Interviewer: The target is a chemokine interleukin-8-like domain-containing protein from Percomorphaceae fishes, and the binder is a nanobody, numbered sequentially.

Target: MSLKILSIALLLLSSCCHSSARPGSKSPCCAVVTSVDMSPEVVGQTYSEQAARGPCVKAIIFNTEFGALCADPDARWVKDLTAKMMKV

Starting design: QVQLQESGGGSVQPGGSLTLSCAASGYTFSSYSMGWFRQAPGKENEGVAAISSDGGTTTYADSVKGRFTISRDNAKDTVYLRMNSLKPEDTAIYYCASSRTWDLHYIFLDYWGQGTQVTVSS

The two are predicted to dock like this:
Amino acid sequence: MSLKILSIALLLLSSCCHSSARPGSKSPCCAVVTSVDMSPEVVGQTYSEQAARGPCVKAIIFNTEFGALCADPDARWVKDLTAKMMKV
Amino acid sequence: QVQLQESGGGSVQPGGSLTLSCAASGYTFSSYSMGWFRQAPGKENEGVAAISSDGGTTTYADSVKGRFTISRDNAKDTVYLRMNSLKPEDTAIYYCASSRTWDLHYIFLDYWGQGTQVTVSS
Repeated sequence: MSLKILSIALLLLSSCCHSSARPGSKSPCCAVVTSVDMSPEVVGQTYSEQAARGPCVKAIIFNTEFGALCADPDARWVKDLTAKMMKV
Repeated sequence: QVQLQESGGGSVQPGGSLTLSCAASGYTFSSYSMGWFRQAPGKENEGVAAISSDGGTTTYADSVKGRFTISRDNAKDTVYLRMNSLKPEDTAIYYCASSRTWDLHYIFLDYWGQGTQVTVSS
């Protein structure tokens, strides 16, 4: 395997590392969620979950073409959409 | 190391004014939208105000519209919240935050500060 391919694989694996705050930094998070149905804005096949922590609230995080979308885990459209997606 | 440092909080009587400041360091401040959100005891977080990266677009929660003004100085990497006509309902911990985008329906934070207390009581 070429050195370029190995370097890309290592970078991708680092990008796939689960977020843990390093000393002196904070992980990105949702502070406010929406229950408004924004499923048309959602892109891709993955979502993530966020537990409540400090100013961060319990949330489902979707991707959109404009960035992360913070959704209410208890909203029906969110439950319906995540049932068809992969949790990361 | 990214840091957002809020200041300017305190106690004030109803009808009073305060200006919050938030100094940013450790990242490219001018590439991010900035905002303020607040949390009162026992209540959900509420987005208060947001300002686009270049300062050209501002958005306010209905509860503060006409009373609060957000501004930024990209040369000083600082965002401000001028709060006038303060009410007891404005009592909360105020957090400044950075995001690539800002939408008052929901708030995704890339970075945020430790918060500063604002107390409005007689």

How does it sit?

Designer: Its CDR3 loop runs along a target strand, with Ile107 and Leu109 hydrogen-bonding backbone to backbone with target Cys29, Ala31 and Val32. Tyr106 and Phe108 pack alongside, while framework residues Phe37, Asn45, Tyr95 and Trp112 gather around target Pro55. All structures and binding effects here are computed predictions, not measurements.

Interviewer: Take Asp103Tyr/His105Asp/Tyr106Arg. Asp103 has no lasting contact, and His105 grazes target Val32, Val33 and Thr34. Tyr106 packs against target Val33, Thr34, Met38, Leu69 and Cys70 and hydrogen-bonds to Ala68's backbone.

Designer: This candidate scores above the start and becomes the best design so far. Tyr103 stays clear, Asp105 grazes the same residues, and Arg106 keeps only target Thr34 and Met38. The contacts don't explain the gain.

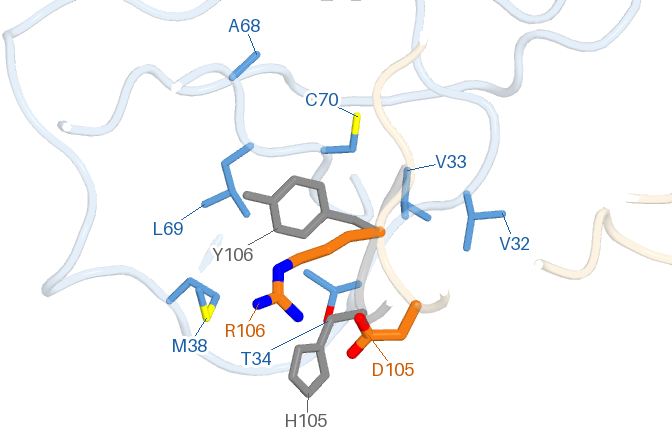
Tyr106Arg and His105Asp near target Val32, Thr34 and Met38, with old side chains gray, new ones orange and target residues blue. The close-ups each come from a single predicted structure, whose polar contacts are dashed; a bond that most other predictions lack is treated as absent in the text.

Interviewer: Building on that, Thr101Ile/Ile107Pro/Leu109Asn? Thr101 brushes target Phe66, Ile107 packs against target Ala31 and Val32, and Leu109 against Cys29 and Ala31.

Designer: It scores far below, with no reliable placement. Proline lacks a backbone amide hydrogen and asparagine is polar, so both strand pairing and packing may suffer.

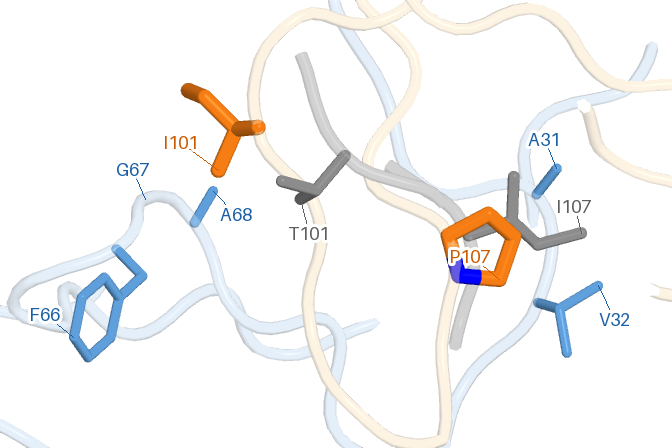
Ile107Pro and Thr101Ile, laid onto the earlier pose, near target Ala31, Val32 and Phe66.

Interviewer: What about Asp105Asn/Ile107Leu/Leu109Phe? Asp105 skims the target, while Ile107 and Leu109 grip its strand.

Designer: That is a much poorer predicted binder, and its pose is uncertain. Both strand positions remain hydrophobic, so shape may matter too.

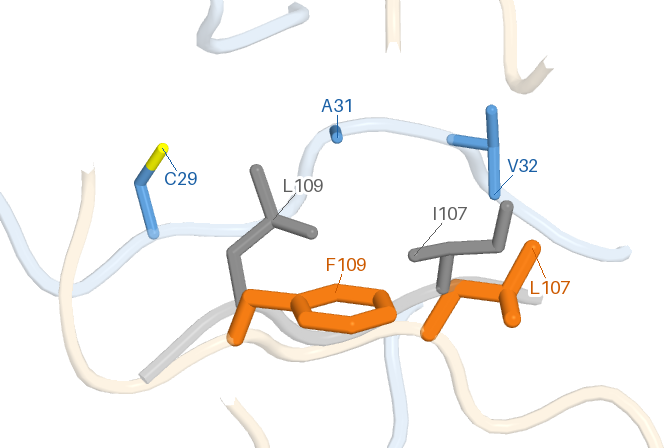
Ile107Leu and Leu109Phe beside target Cys29, Ala31 and Val32.

Interviewer: And Thr101Leu/Ile107Val, where the old residues meet target Phe66 and the Ala31–Val32 stretch, respectively?

Designer: They are predicted to impair binding greatly. Both new residues keep those contacts, but the nanobody shifts and its Trp112 loses target Cys29 and Cys56. Valine's smaller side chain might seat the loop differently, though Leu101 could also be responsible.

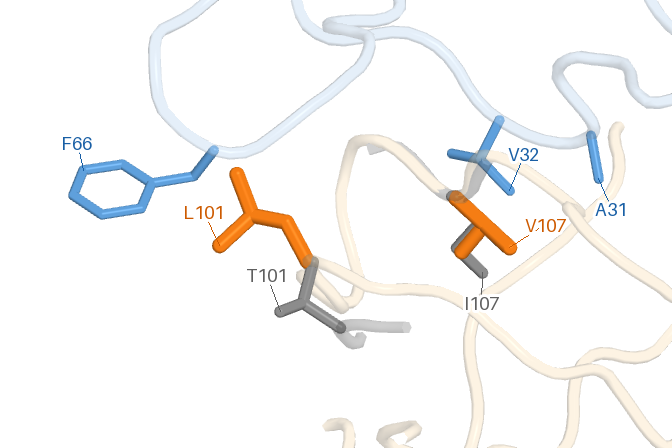
Ile107Val and Thr101Leu near target Ala31, Val32 and Phe66.

Interviewer: Consider Leu104Asn/Asp105Lys/Phe108His. Leu104 and Asp105 lightly touch target Val32, and Phe108 rests on target Pro28, Cys29, Ala68 and Cys70.

Designer: The candidate falls far below the best design so far, without a dependable pose. Histidine's polar ring probably suits that nonpolar patch poorly, though the other swaps may contribute.

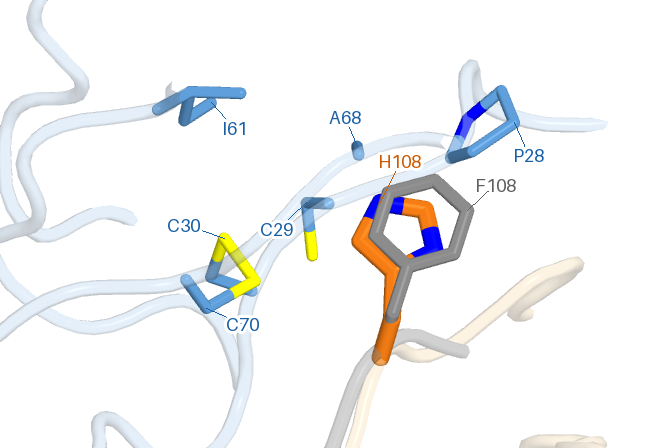
Phe108His among target Pro28, Cys29, Ala68 and Cys70.

Interviewer: How about Thr58Ala/Asp110Asn? Thr58, in CDR2, makes no steady contact, and Asp110 brushes target Pro28.

Designer: The pair is predicted to improve binding and joins the best design so far. Ala58 stays clear, and Asn110 still brushes Pro28. Removing a charge beside the interface might help, but the contacts show no cause.

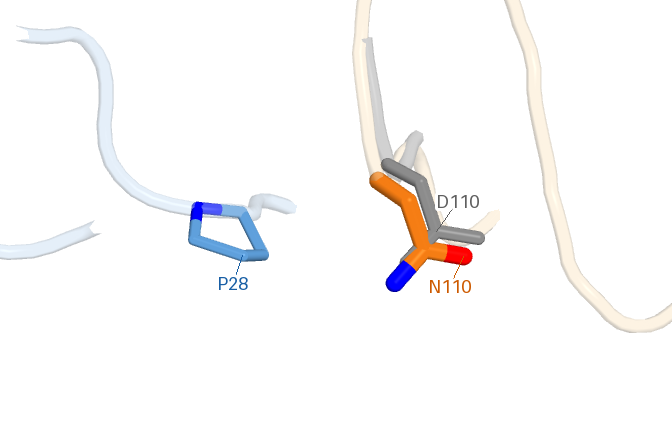
Asp110Asn beside target Pro28.

Interviewer: From there, Thr101Leu/Asp105His/Phe108Ala? Thr101 and Asp105 make glancing contacts, while Phe108 covers the patch around target Cys70.

Designer: It scores far below and has no trustworthy pose. Alanine removes the ring, which would presumably leave that patch bare.

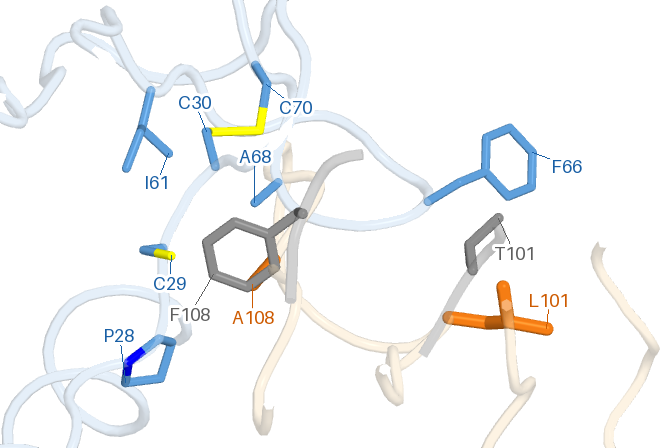
Phe108Ala and Thr101Leu, laid onto the earlier pose, near target Pro28, Phe66 and Cys70.

Interviewer: Ile107Asp/Phe108Tyr changes the neighbors lying against target Val32 and Pro28. What happens?

Designer: Predicted binding is severely impaired, and no clear pose emerges. Aspartate would put a charge against nonpolar side chains, and tyrosine adds a hydroxyl that may lack a partner.

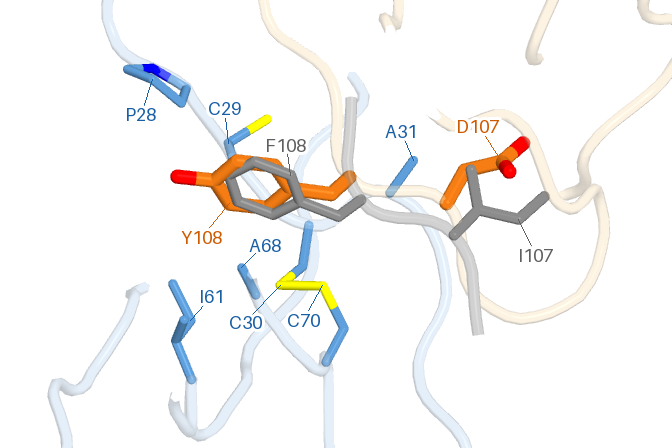
Phe108Tyr and Ile107Asp near target Pro28, Ala31 and Cys70.

Interviewer: And Ile107Trp/Phe108Ile, at those same two packing positions?

Designer: This is a far poorer predicted binder, with an unsettled pose. Tryptophan may crowd the strand, while isoleucine may not cover what a flat ring does.

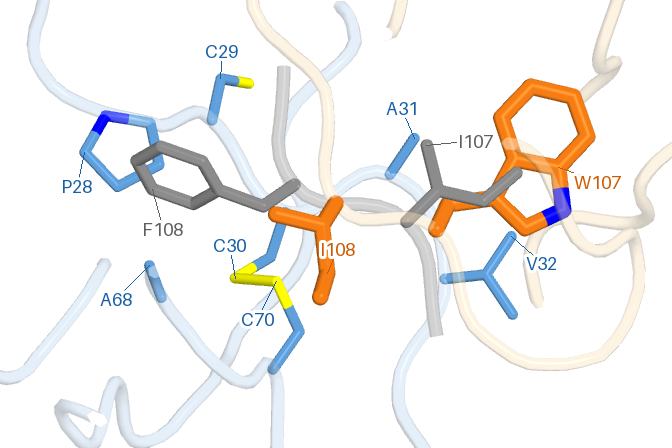
Phe108Ile and Ile107Trp near target Pro28, Ala31, Val32 and Cys70.

Interviewer: Take Asp105Ile/Arg106Tyr/Phe108Leu. Asp105 grazes target Thr34, Arg106 packs against Thr34 and Met38, and Phe108 against Cys70's patch.

Designer: It scores far below, with no convincing placement. Tyr106 is compatible with the starting pose, so suspicion falls more on Ile105 or the lost ring at 108.

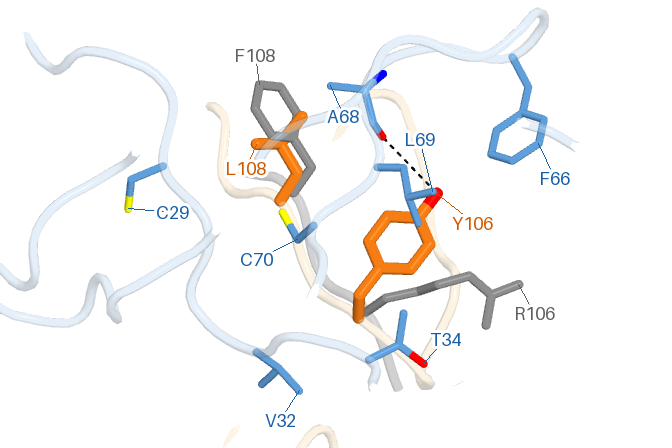
Arg106Tyr and Phe108Leu near target Cys29, Thr34 and Cys70.

Interviewer: What of Leu104Ile/Ile107Gly/Asn110Asp? Leu104 and Asn110 skim target Val32 and Pro28, respectively, and Ile107 pairs with the strand.

Designer: These swaps are predicted to impair binding sharply, leaving the pose doubtful. Glycine removes the packing side chain and probably loosens the backbone.

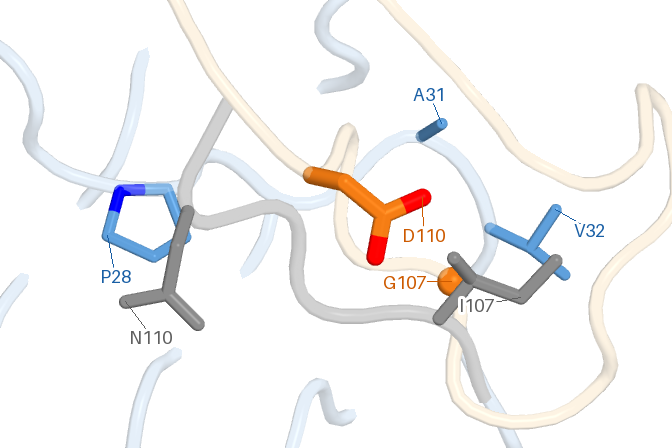
Ile107Gly and Asn110Asp near target Pro28, Ala31 and Val32.

Interviewer: And Leu104Asn/Ile107Met/Asn110Asp, replacing the same contacts?

Designer: Again a much poorer predicted binder, lacking a reliable pose. Methionine is nonpolar but flexible, and may hold a strand less well than branched isoleucine. The accompanying swaps cloud that reading.

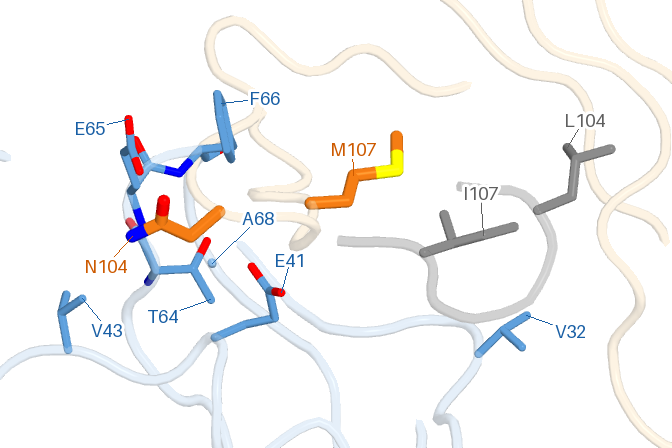
Ile107Met and Leu104Asn, laid onto the earlier pose, near target Val32, Phe66 and Ala68.

Interviewer: In Leu104Pro/Ile107Ser, both old residues touch target Val32, Leu104 only faintly. How does it fare?

Designer: It scores far below, and its placement is unclear. Serine offers little nonpolar surface, and proline could distort the loop.

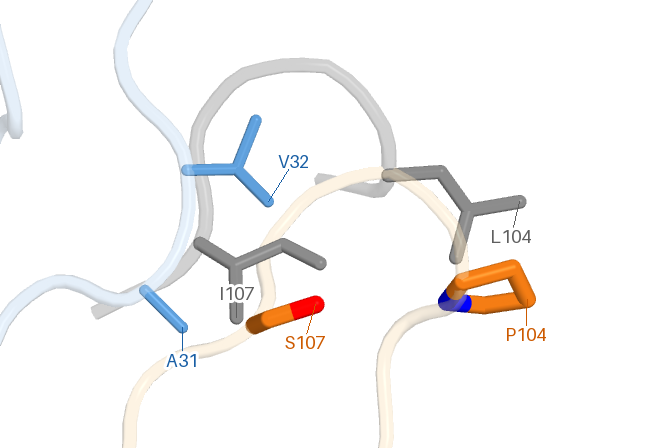
Ile107Ser and Leu104Pro near target Ala31 and Val32.

Interviewer: Consider Asp105Tyr/Arg106Gln. Asp105 skims target Val32 through Thr34, and Arg106 lies against Thr34 and Met38.

Designer: Binding is predicted to be greatly impaired, and the pose moves. Tyr105 packs against target Thr34. Gln106 loses Met38 but touches Val33, Thr34, Leu69 and Cys70, hydrogen-bonding to Cys70's backbone. Those extra contacts may come at the expense of the overall fit.

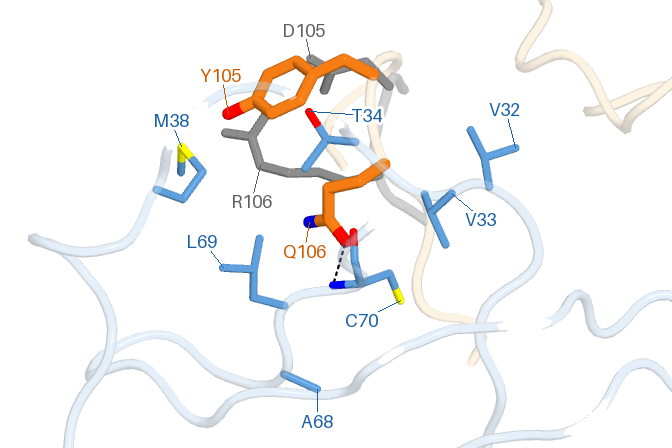
Arg106Gln and Asp105Tyr near target Thr34, Met38, Leu69 and Cys70.

Interviewer: What about Ile107Leu/Phe108His, where the old side chains cover target Ala31 and Cys70, respectively?

Designer: The candidate scores far below, with no firm pose. Both swaps appear in earlier poor combinations, and altered branching or added polarity could be the cause.

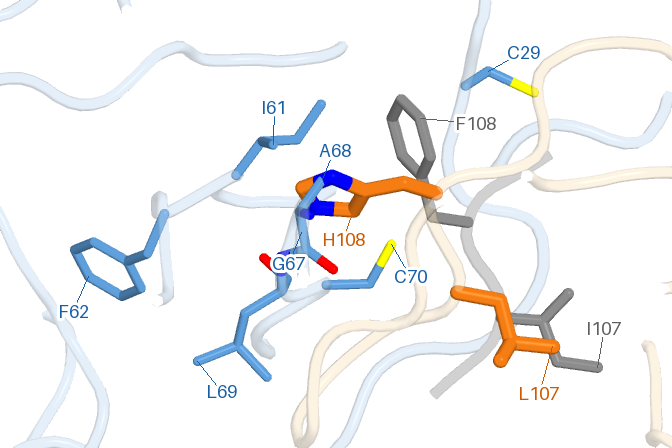
Phe108His and Ile107Leu, laid onto the earlier pose, near target Cys29, Ala68 and Cys70.

Interviewer: And Phe108Tyr/Leu109Val? Both old residues pack against target Cys29, and Leu109 also against Ala31.

Designer: It is a far poorer predicted binder. Tyr108 keeps the ring's contacts and adds target Cys30, while Val109 retains the backbone bond but loses its packing. The nanobody shifts: Phe37 and Tyr95 leave target Pro55, and Asn45 loses its bond to target Ala31, although Asn45 now packs against Pro55 and Trp112 against Ala31. The shorter valine plausibly unsettles this junction between loop and framework.

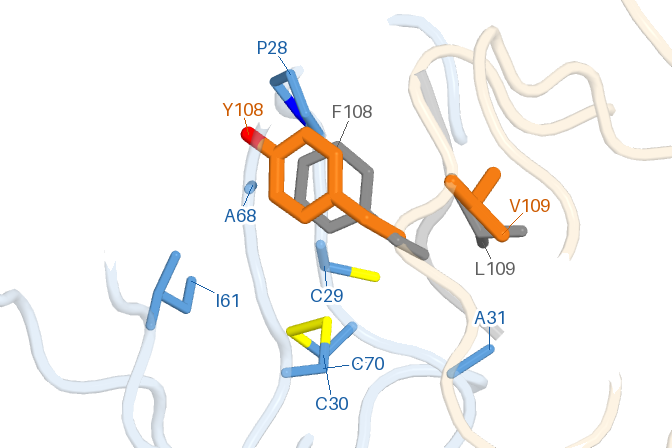
Phe108Tyr and Leu109Val, with the old binder laid onto the new pose, near target Cys29, Cys30, Ala31 and Cys70.

Interviewer: Which design comes out best overall?

Designer: The one carrying Thr58Ala/Asp103Tyr/His105Asp/Tyr106Arg/Asp110Asn. It scores far above the start, with a moderately confident predicted interface.

Its sequence: QVQLQESGGGSVQPGGSLTLSCAASGYTFSSYSMGWFRQAPGKENEGVAAISSDGGTATYADSVKGRFTISRDNAKDTVYLRMNSLKPEDTAIYYCASSRTWYLDRIFLNYWGQGTQVTVSS

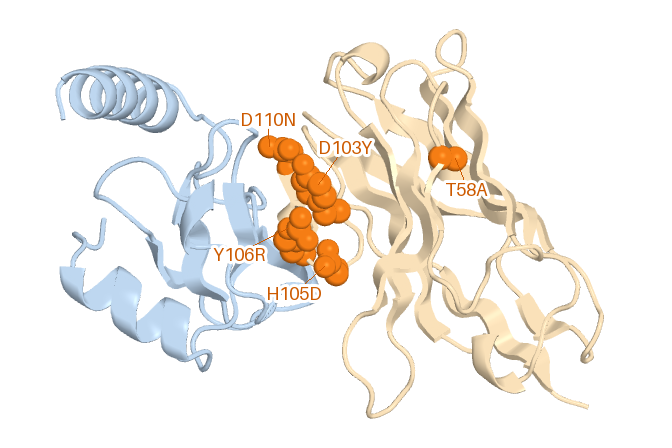
The whole final complex, target pale blue and binder pale orange, with side chains that differ from the start as orange spheres.

Interviewer: So what does this target want from a binder?

Designer: The predictions favor a nonpolar CDR3 segment paired with the target strand from Cys29 to Val32. That means branched isoleucine at 107, phenylalanine at 108 over target Pro28, Cys29, Ala68 and Cys70, and leucine at 109 against Cys29 and Ala31. The framework supports it with aromatic Phe37, Tyr95 and Trp112 around target Pro55, and polar Asn45 bonding to the target backbone.

At the edges, the predictions favor Asp105, Arg106 and neutral Asn110, alongside Ala58 and Tyr103, though no swap is tested alone. They argue against adding contacts that displace the pose, and against changing size, shape or polarity at 107 to 109. Every candidate altering that segment, even conservatively, is a much poorer predicted binder.